The starting design was a 120-residue nanobody that sat against a largely helical patch of its target, a cytoplasmic protein from Enterobacteriaceae. All structures and outcomes described here were computed, and none was measured in an experiment.

Target sequence: MIMNFLKAYNDFKESLNGTDSYVVLERNMTLLINEDQRNAAIYFTIRRFAHTYVLLYADQAVTTEFADDVKYEMQQYLNITLQVVNNEYSPERSWVALNKIIIDYEHSKKIF

Starting nanobody: QLQLVESGGGLVQAGGSMRLSCAASGTIFADAMGWHRQAPGKQRELVARIFEEYTVYDDSVKGRFTISRDNTKNTVYLQMNSLKVEDTAVYYCAAITFNPGPFGTFKTYWGQGTQVTVSS

Here is the predicted structure of the unmutated complex.
Amino acid sequence: MIMNFLKAYNDFKESLNGTDSYVVLERNMTLLINEDQRNAAIYFTIRRFAHTYVLLYADQAVTTEFADDVKYEMQQYLNITLQVVNNEYSPERSWVALNKIIIDYEHSKKIF
Amino acid sequence: QLQLVESGGGLVQAGGSMRLSCAASGTIFADAMGWHRQAPGKQRELVARIFEEYTVYDDSVKGRFTISRDNTKNTVYLQMNSLKVEDTAVYYCAAITFNPGPFGTFKTYWGQGTQVTVSS
């Protein structure tokens, strides 16, 4: 199956806020690393974030508020990624966008 | 494929301390490990989980409990300080494995549980 980022983006956006959505996102990022190698670094970064959420929160209840907040943060990373993948940024701005995603994740008040 | 053995439970006075240990044995490595507890009449709930440098705690135990892991022994620990009667429960060790790839899956393994009783 050929995966493109827009399909992965919409699948996550439309999904529920449970850990299954992050498992699917991780799988889709794995496919995209091979299908769109020019953007492999940002896919790898997103995959790592999804992987961490699953390992920290699988098989436990979190509040709906927490789950929605984490999904909102991930959605923001995916919005930026969509702009990079669609060539809406220069190479220099794409590098800045990747660094911003990493820094925002590192400083998030939500541990995920 | 993965078996978990808890130790360290028992009876303790409120305000006291206790340390739980859980050794994982088998043919696979646990990506994350943690502790859940089940008090009488309640659902099993997370106490703490550790994955690499990340730790997560239930709000009721933050500042009192500390999770740690020795990967060379595949063992997770829970240091419980300032224990309260409300901490009385069966504590279960959990190990979470994740098999990455296009069809990546996760699986949770559970220990048999160890009773912790906090008396007033």

Residues are numbered sequentially along each chain, without an antibody numbering scheme. The nanobody's CDR2 lay along the target's helical stretch from Arg48 to Tyr57, and CDR1 touched Leu55 within it. CDR3 reached from that stretch to the target's Val23, Glu26 and Arg27. At a target loop, the binder's Thr108 hydrogen bonded to Asp59 and its framework residue Leu46 rested against Gln60. Each mutant was made from, and compared with, the best design so far, called the reference.

The first mutant had leucine in place of the binder's Glu52, a CDR2 residue that formed a salt bridge with target Arg48. Predicted binding strength was far lower than for the reference. No reliable bound arrangement emerged, plausibly because an uncharged leucine cannot pair with arginine's positive charge.

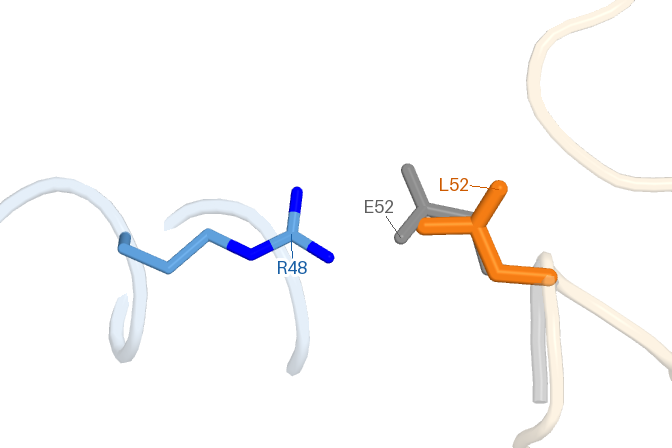
Leucine (orange) in place of the binder's Glu52 (gray), laid onto the reference pose, with target Arg48 (blue). Only one of the repeated predictions is pictured each time, with dashes for its possible hydrogen bonds; the discussion ignores those that don't recur across predictions.

In CDR1, leucine was put in place of Asp31, which lay against target Leu55. Owing to this replacement, the modelled complex weakened greatly. The binder could not be placed with confidence, and the old contact does not explain why, since leucine would ordinarily suit a hydrophobic neighbor.

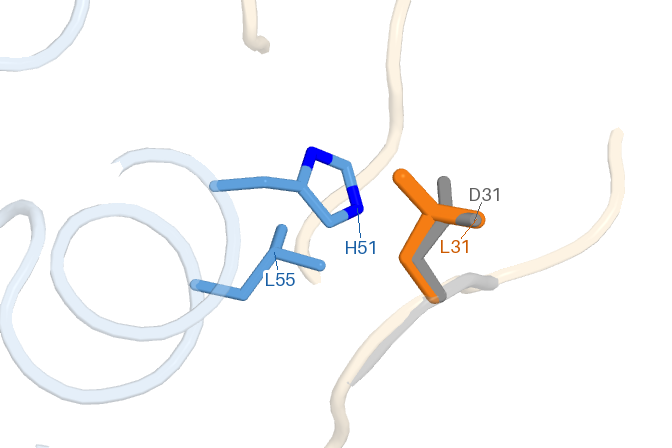
Leucine in place of Asp31, laid onto the reference pose, with target His51 and Leu55.

Next came tyrosine in place of Phe98, a CDR3 residue whose ring rested on target Glu26 and His51. Recognition of the target was predicted to improve, and this mutant became the reference. Tyr98 kept those contacts, hydrogen bonded to Glu26, and also touched target Val23, Val54 and Leu55. Elsewhere, the binder's Arg49 reached target Gln60, its Phe106 traded target Val54 for Asp59, and its Ala32 eased away from Leu55. The added hydroxyl probably helped by giving the glutamate a partner while the ring stayed packed.

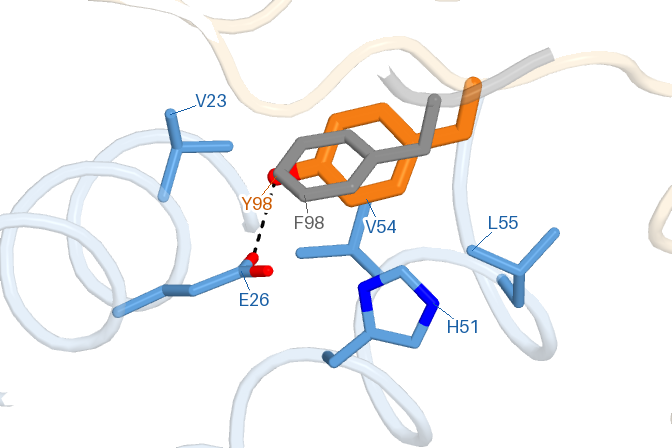
Tyrosine in place of Phe98, with target Val23, Glu26, His51, Val54 and Leu55.

On this Tyr98 background, tryptophan was tried in place of Glu52, the salt bridge partner of target Arg48. With tryptophan present, the binder's predicted hold loosened sharply. The calculation found no convincing pose. Tryptophan can stack against arginine, but here its ring apparently could not stand in for a negative charge.

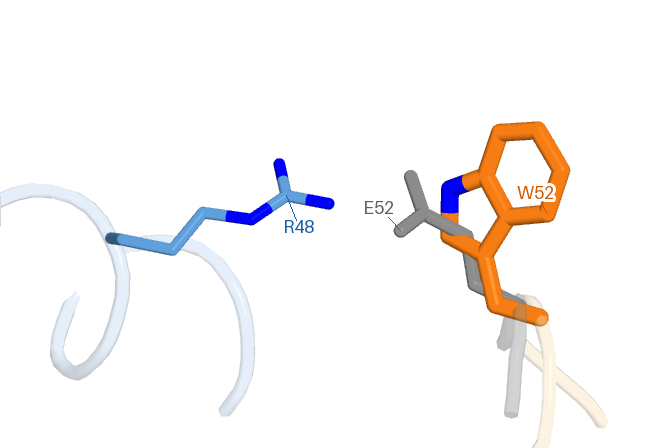
Tryptophan in place of Glu52, with target Arg48.

Another mutant carried serine in place of Arg49. This CDR2 arginine hydrogen bonded to the backbone of target Leu55, Leu56 and Ala58, and leaned on Leu56 and Gln60. So edited, the nanobody was expected to bind far less strongly. Its position on the target became uncertain. Where a helix gives way to a loop, backbone carbonyls are often free to accept hydrogen bonds, and serine was probably too short to reach them.

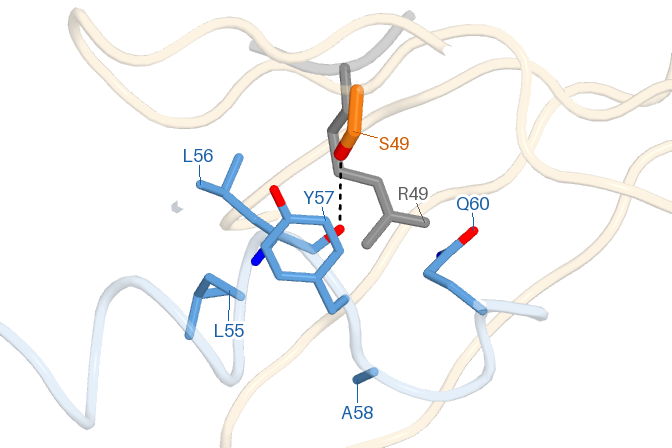
Serine in place of Arg49, with target Leu55, Leu56, Tyr57, Ala58 and Gln60.

Phenylalanine was then put in place of Ala32 in CDR1, which only grazed target Leu55. With this replacement, the binder held the target much less firmly in the model. No dependable pose was found, and a reasonable inference is that the site had no room for a large ring.

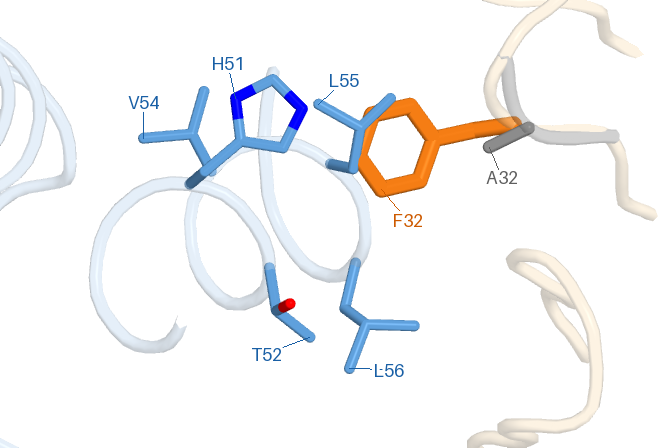
Phenylalanine in place of Ala32, laid onto the reference pose, with target His51, Thr52, Val54, Leu55 and Leu56.

Phenylalanine was also tried in place of Arg49, which bonded to the target backbone around Leu56. Computed binding strength fell far below that of the reference. The binding geometry was unresolved. Phenylalanine has bulk but no side-chain hydrogen bond donor, so filling space was apparently not enough.

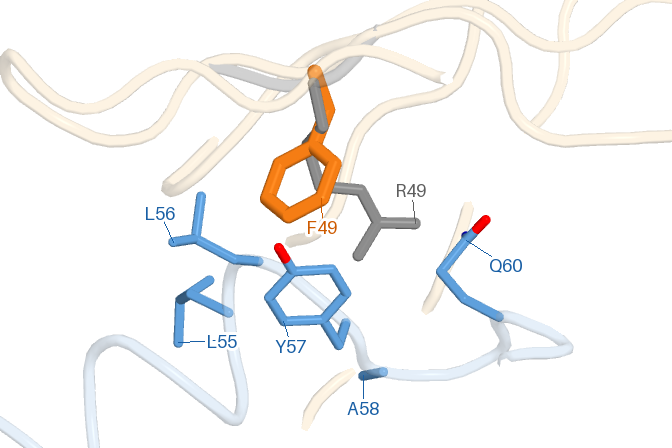
Phenylalanine in place of Arg49, laid onto the reference pose, with target Leu55, Leu56, Tyr57, Ala58 and Gln60.

The next mutant had glutamine in place of Arg49, opposite the backbone of target Leu55, Leu56 and Ala58. The replacement greatly weakened the predicted complex. Gln49 still bonded to the Leu55 backbone and touched Leu56, but the bonds to Leu56 and Ala58 and the contact with Gln60 were gone. The binder's Ala32 regained target Leu55, while its Tyr54 lost a contact with target Tyr105. A shorter, neutral donor seemed able to do only part of arginine's job.

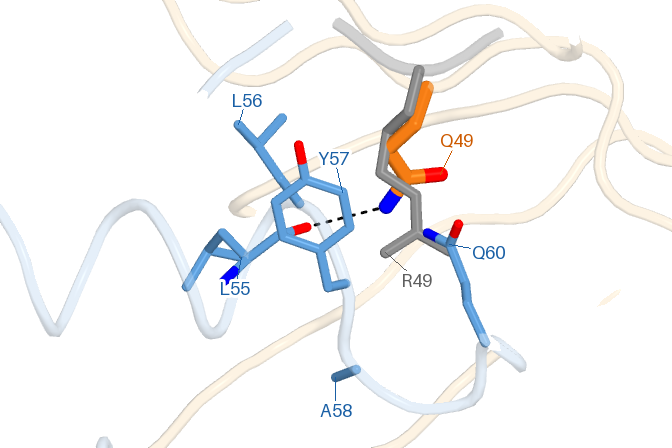
Glutamine in place of Arg49, with target Leu55, Leu56, Tyr57, Ala58 and Gln60.

Isoleucine followed in place of Arg49, which touched target Leu56 and Gln60 besides making its backbone bonds. Recognition of the target was expected to deteriorate severely. The model settled on no trustworthy arrangement. Isoleucine might suit a neighboring leucine, but it presumably lacked the reach and polar tip that the backbone required.

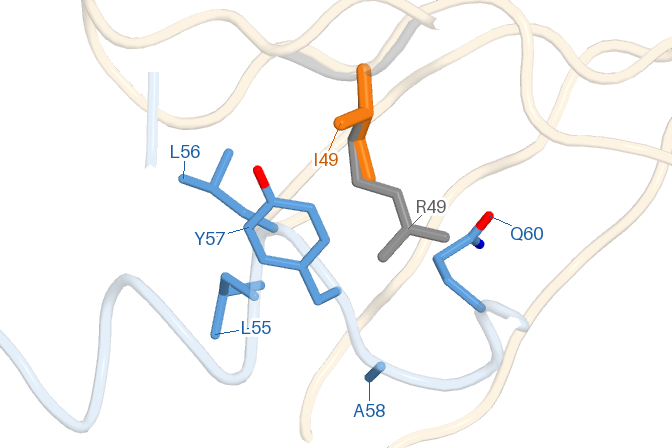
Isoleucine in place of Arg49, laid onto the reference pose, with target Leu55, Leu56, Tyr57, Ala58 and Gln60.

Tyrosine was put in place of Glu52, which in the reference still paired with target Arg48. Once tyrosine was present, the computed hold on the target loosened greatly. The pose was again uncertain. Leucine, tryptophan and tyrosine had all fared alike, which pointed to the missing charge, although their greater bulk or hydrophobicity could also have contributed.

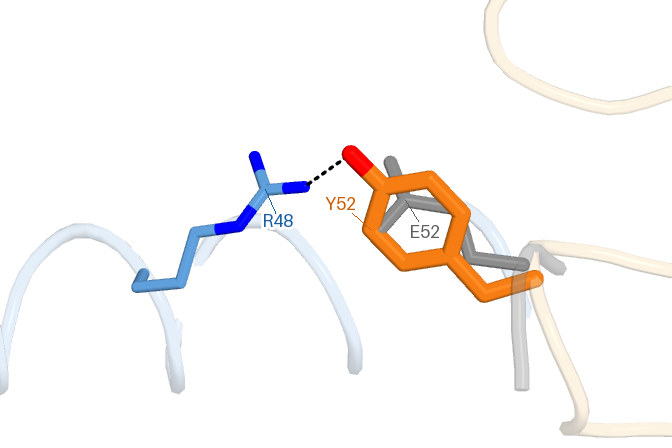
Tyrosine in place of Glu52, with target Arg48.

In CDR3, serine went in place of Gly104, which by then only brushed target Val23. Edited this way, the nanobody was predicted to bind more strongly, and the mutant, carrying Tyr98 and Ser104, became the reference. Serine made only glancing contact with target Val23 and Arg27, too little to explain the gain. It may have steadied the loop, since serine allows fewer backbone conformations than glycine.

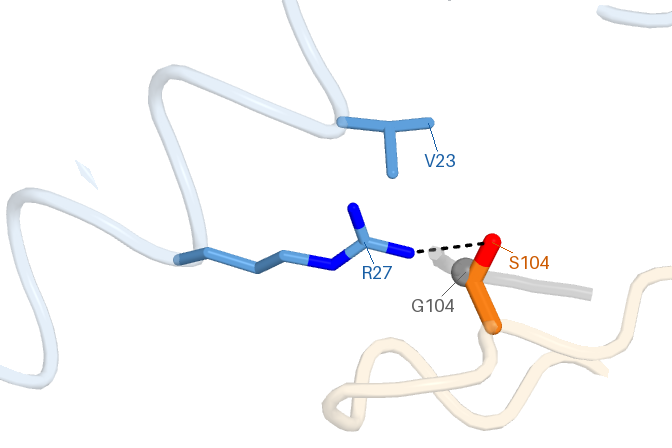
Serine in place of Gly104, with target Val23 and Arg27.

In the same loop, glutamine was tried in place of Pro100, which in the reference sat against target Glu26 and His51. With glutamine, the modelled binder held the target less firmly. Gln100 touched Glu26 and hydrogen bonded to it, but no longer met His51. The new bond probably did not repay the loss of proline's packing and rigidity.

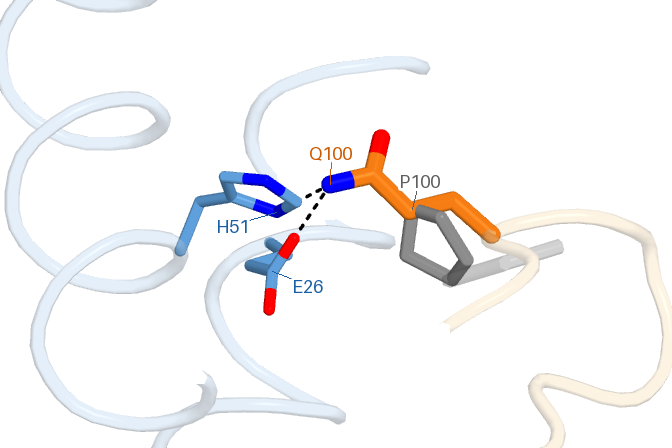
Glutamine in place of Pro100, with target Glu26 and His51.

Arginine was then put in place of Ser104, which lightly touched target Val23 and Arg27. Predicted binding strength was lower than for the reference. Arg104 found no lasting partner, while the binder's Tyr54 lost target Tyr105 and its Pro100 lost target His51. A long, charged side chain may have been hard to accommodate near Arg27.

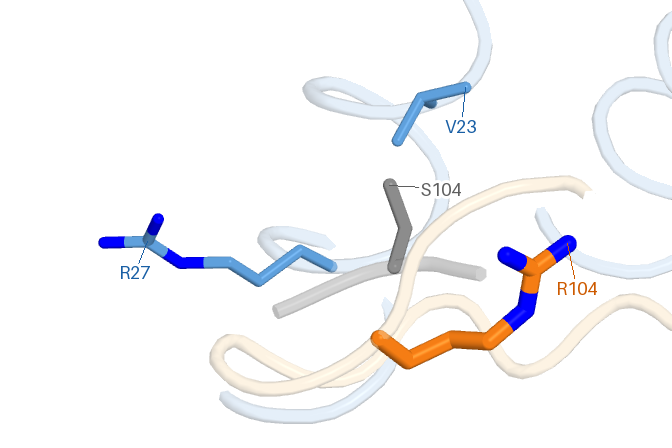
Arginine in place of Ser104, with target Val23 and Arg27.

Another CDR3 mutant had tyrosine in place of Phe106, which at this stage lay on target Val54, Ala58 and Asp59. Owing to this replacement, the computed complex strengthened, and Tyr106 joined Tyr98 and Ser104 in the reference. The ring now packed against target Val23, His51, Val54 and Leu55, and the residue hydrogen bonded to His51. The binder also gained contacts from Ile96 to target Leu55 and from Pro102 to target Leu31, plus a hydrogen bond from Ser104 to target Glu26. Its Arg49, Tyr54 and Tyr98 let go of target Gln60, Tyr105 and Val54, respectively. The hydroxyl likely anchored the ring in a position that seated CDR3 better on the helices.

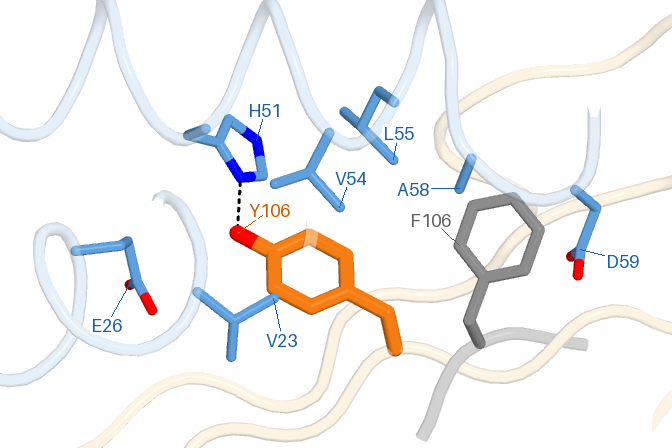
Tyrosine in place of Phe106, with target Val23, Glu26, His51, Val54, Leu55, Ala58 and Asp59.

Aspartate was tried in place of Ser104, which now hydrogen bonded to target Glu26 and, through its backbone, to Arg27. Recognition of the target was predicted to deteriorate. Asp104 kept no stable contact, and the binder's Pro102 left target Leu31, although its Tyr106 gained a bond to Glu26. Repulsion from that glutamate was a plausible cause. Taken with the arginine mutant, this suggested that the position suited a small, neutral residue.

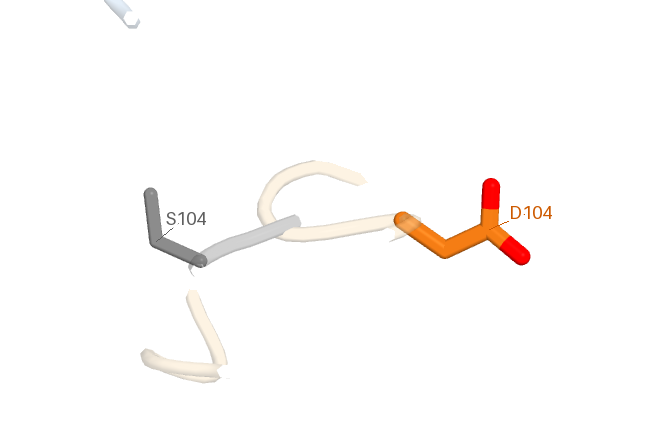
Aspartate in place of Ser104, with the reference binder laid onto the mutant's pose.

In CDR2, tryptophan went in place of the binder's Phe51, which lay among target Arg48, His51, Thr52 and Leu55. With tryptophan present, the predicted hold stayed about the same, and the reference was kept. The larger ring touched the same residues, so its extra surface apparently added little.

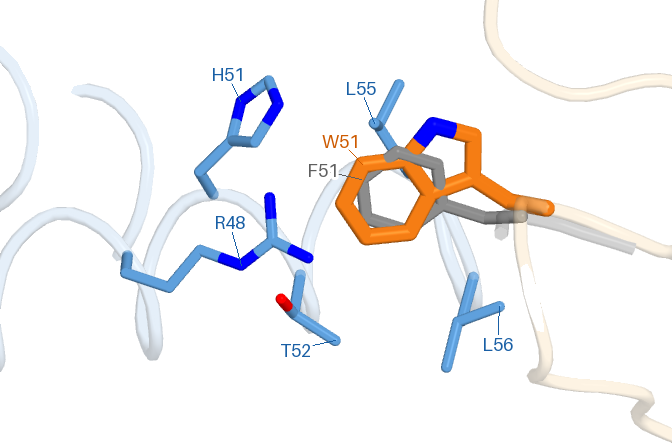
Tryptophan in place of Phe51, with target Arg48, His51, Thr52, Leu55 and Leu56.

Serine was also put in place of Phe51, facing the same patch of target Arg48, His51, Thr52 and Leu55. So edited, the nanobody was expected to bind about as strongly, and the reference again stayed. Ser51 only skimmed target Leu55 and Leu56, and the binder's Pro102 lost target Leu31. The salt bridge to target Arg48 passed from the binder's Glu52 to its Glu53. That rearrangement may have offset the missing ring, or the ring may have contributed less than its contacts suggested.

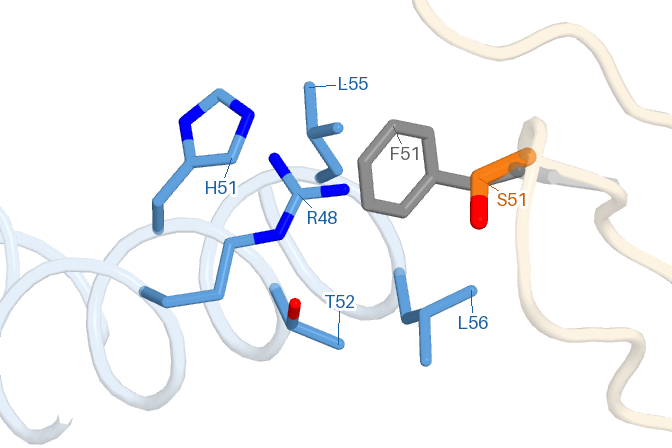
Serine in place of Phe51, with target Arg48, His51, Thr52, Leu55 and Leu56.

The best design of the series thus had tyrosine in place of Phe98, serine in place of Gly104 and tyrosine in place of Phe106, all in CDR3. It was predicted to bind far better than the starting design, and its interface was modelled with confidence.

Final nanobody: QLQLVESGGGLVQAGGSMRLSCAASGTIFADAMGWHRQAPGKQRELVARIFEEYTVYDDSVKGRFTISRDNTKNTVYLQMNSLKVEDTAVYYCAAITYNPGPFSTYKTYWGQGTQVTVSS

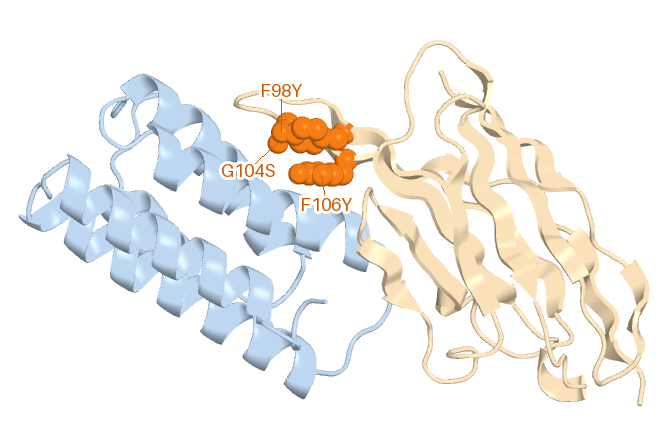
The whole final complex, with the target pale blue, the binder pale orange and the side chains that differ from the start as orange spheres.

Against this target, the predictions favored a CDR2 with arginine at binder position 49, bonding to the target backbone where helix meets loop, and glutamate at 52, pairing with target Arg48. In CDR3 they favored tyrosines at 98 and 106, which combined ring packing with hydrogen bonds to target Glu26 and His51, together with proline at 100 and a small, neutral serine at 104. Binder position 51 was tolerant, accepting phenylalanine, tryptophan or serine. The predictions argued against uncharged replacements at binder positions 49 and 52, leucine at 31, a bulky ring at 32, glutamine at 100, and a charge of either sign at 104.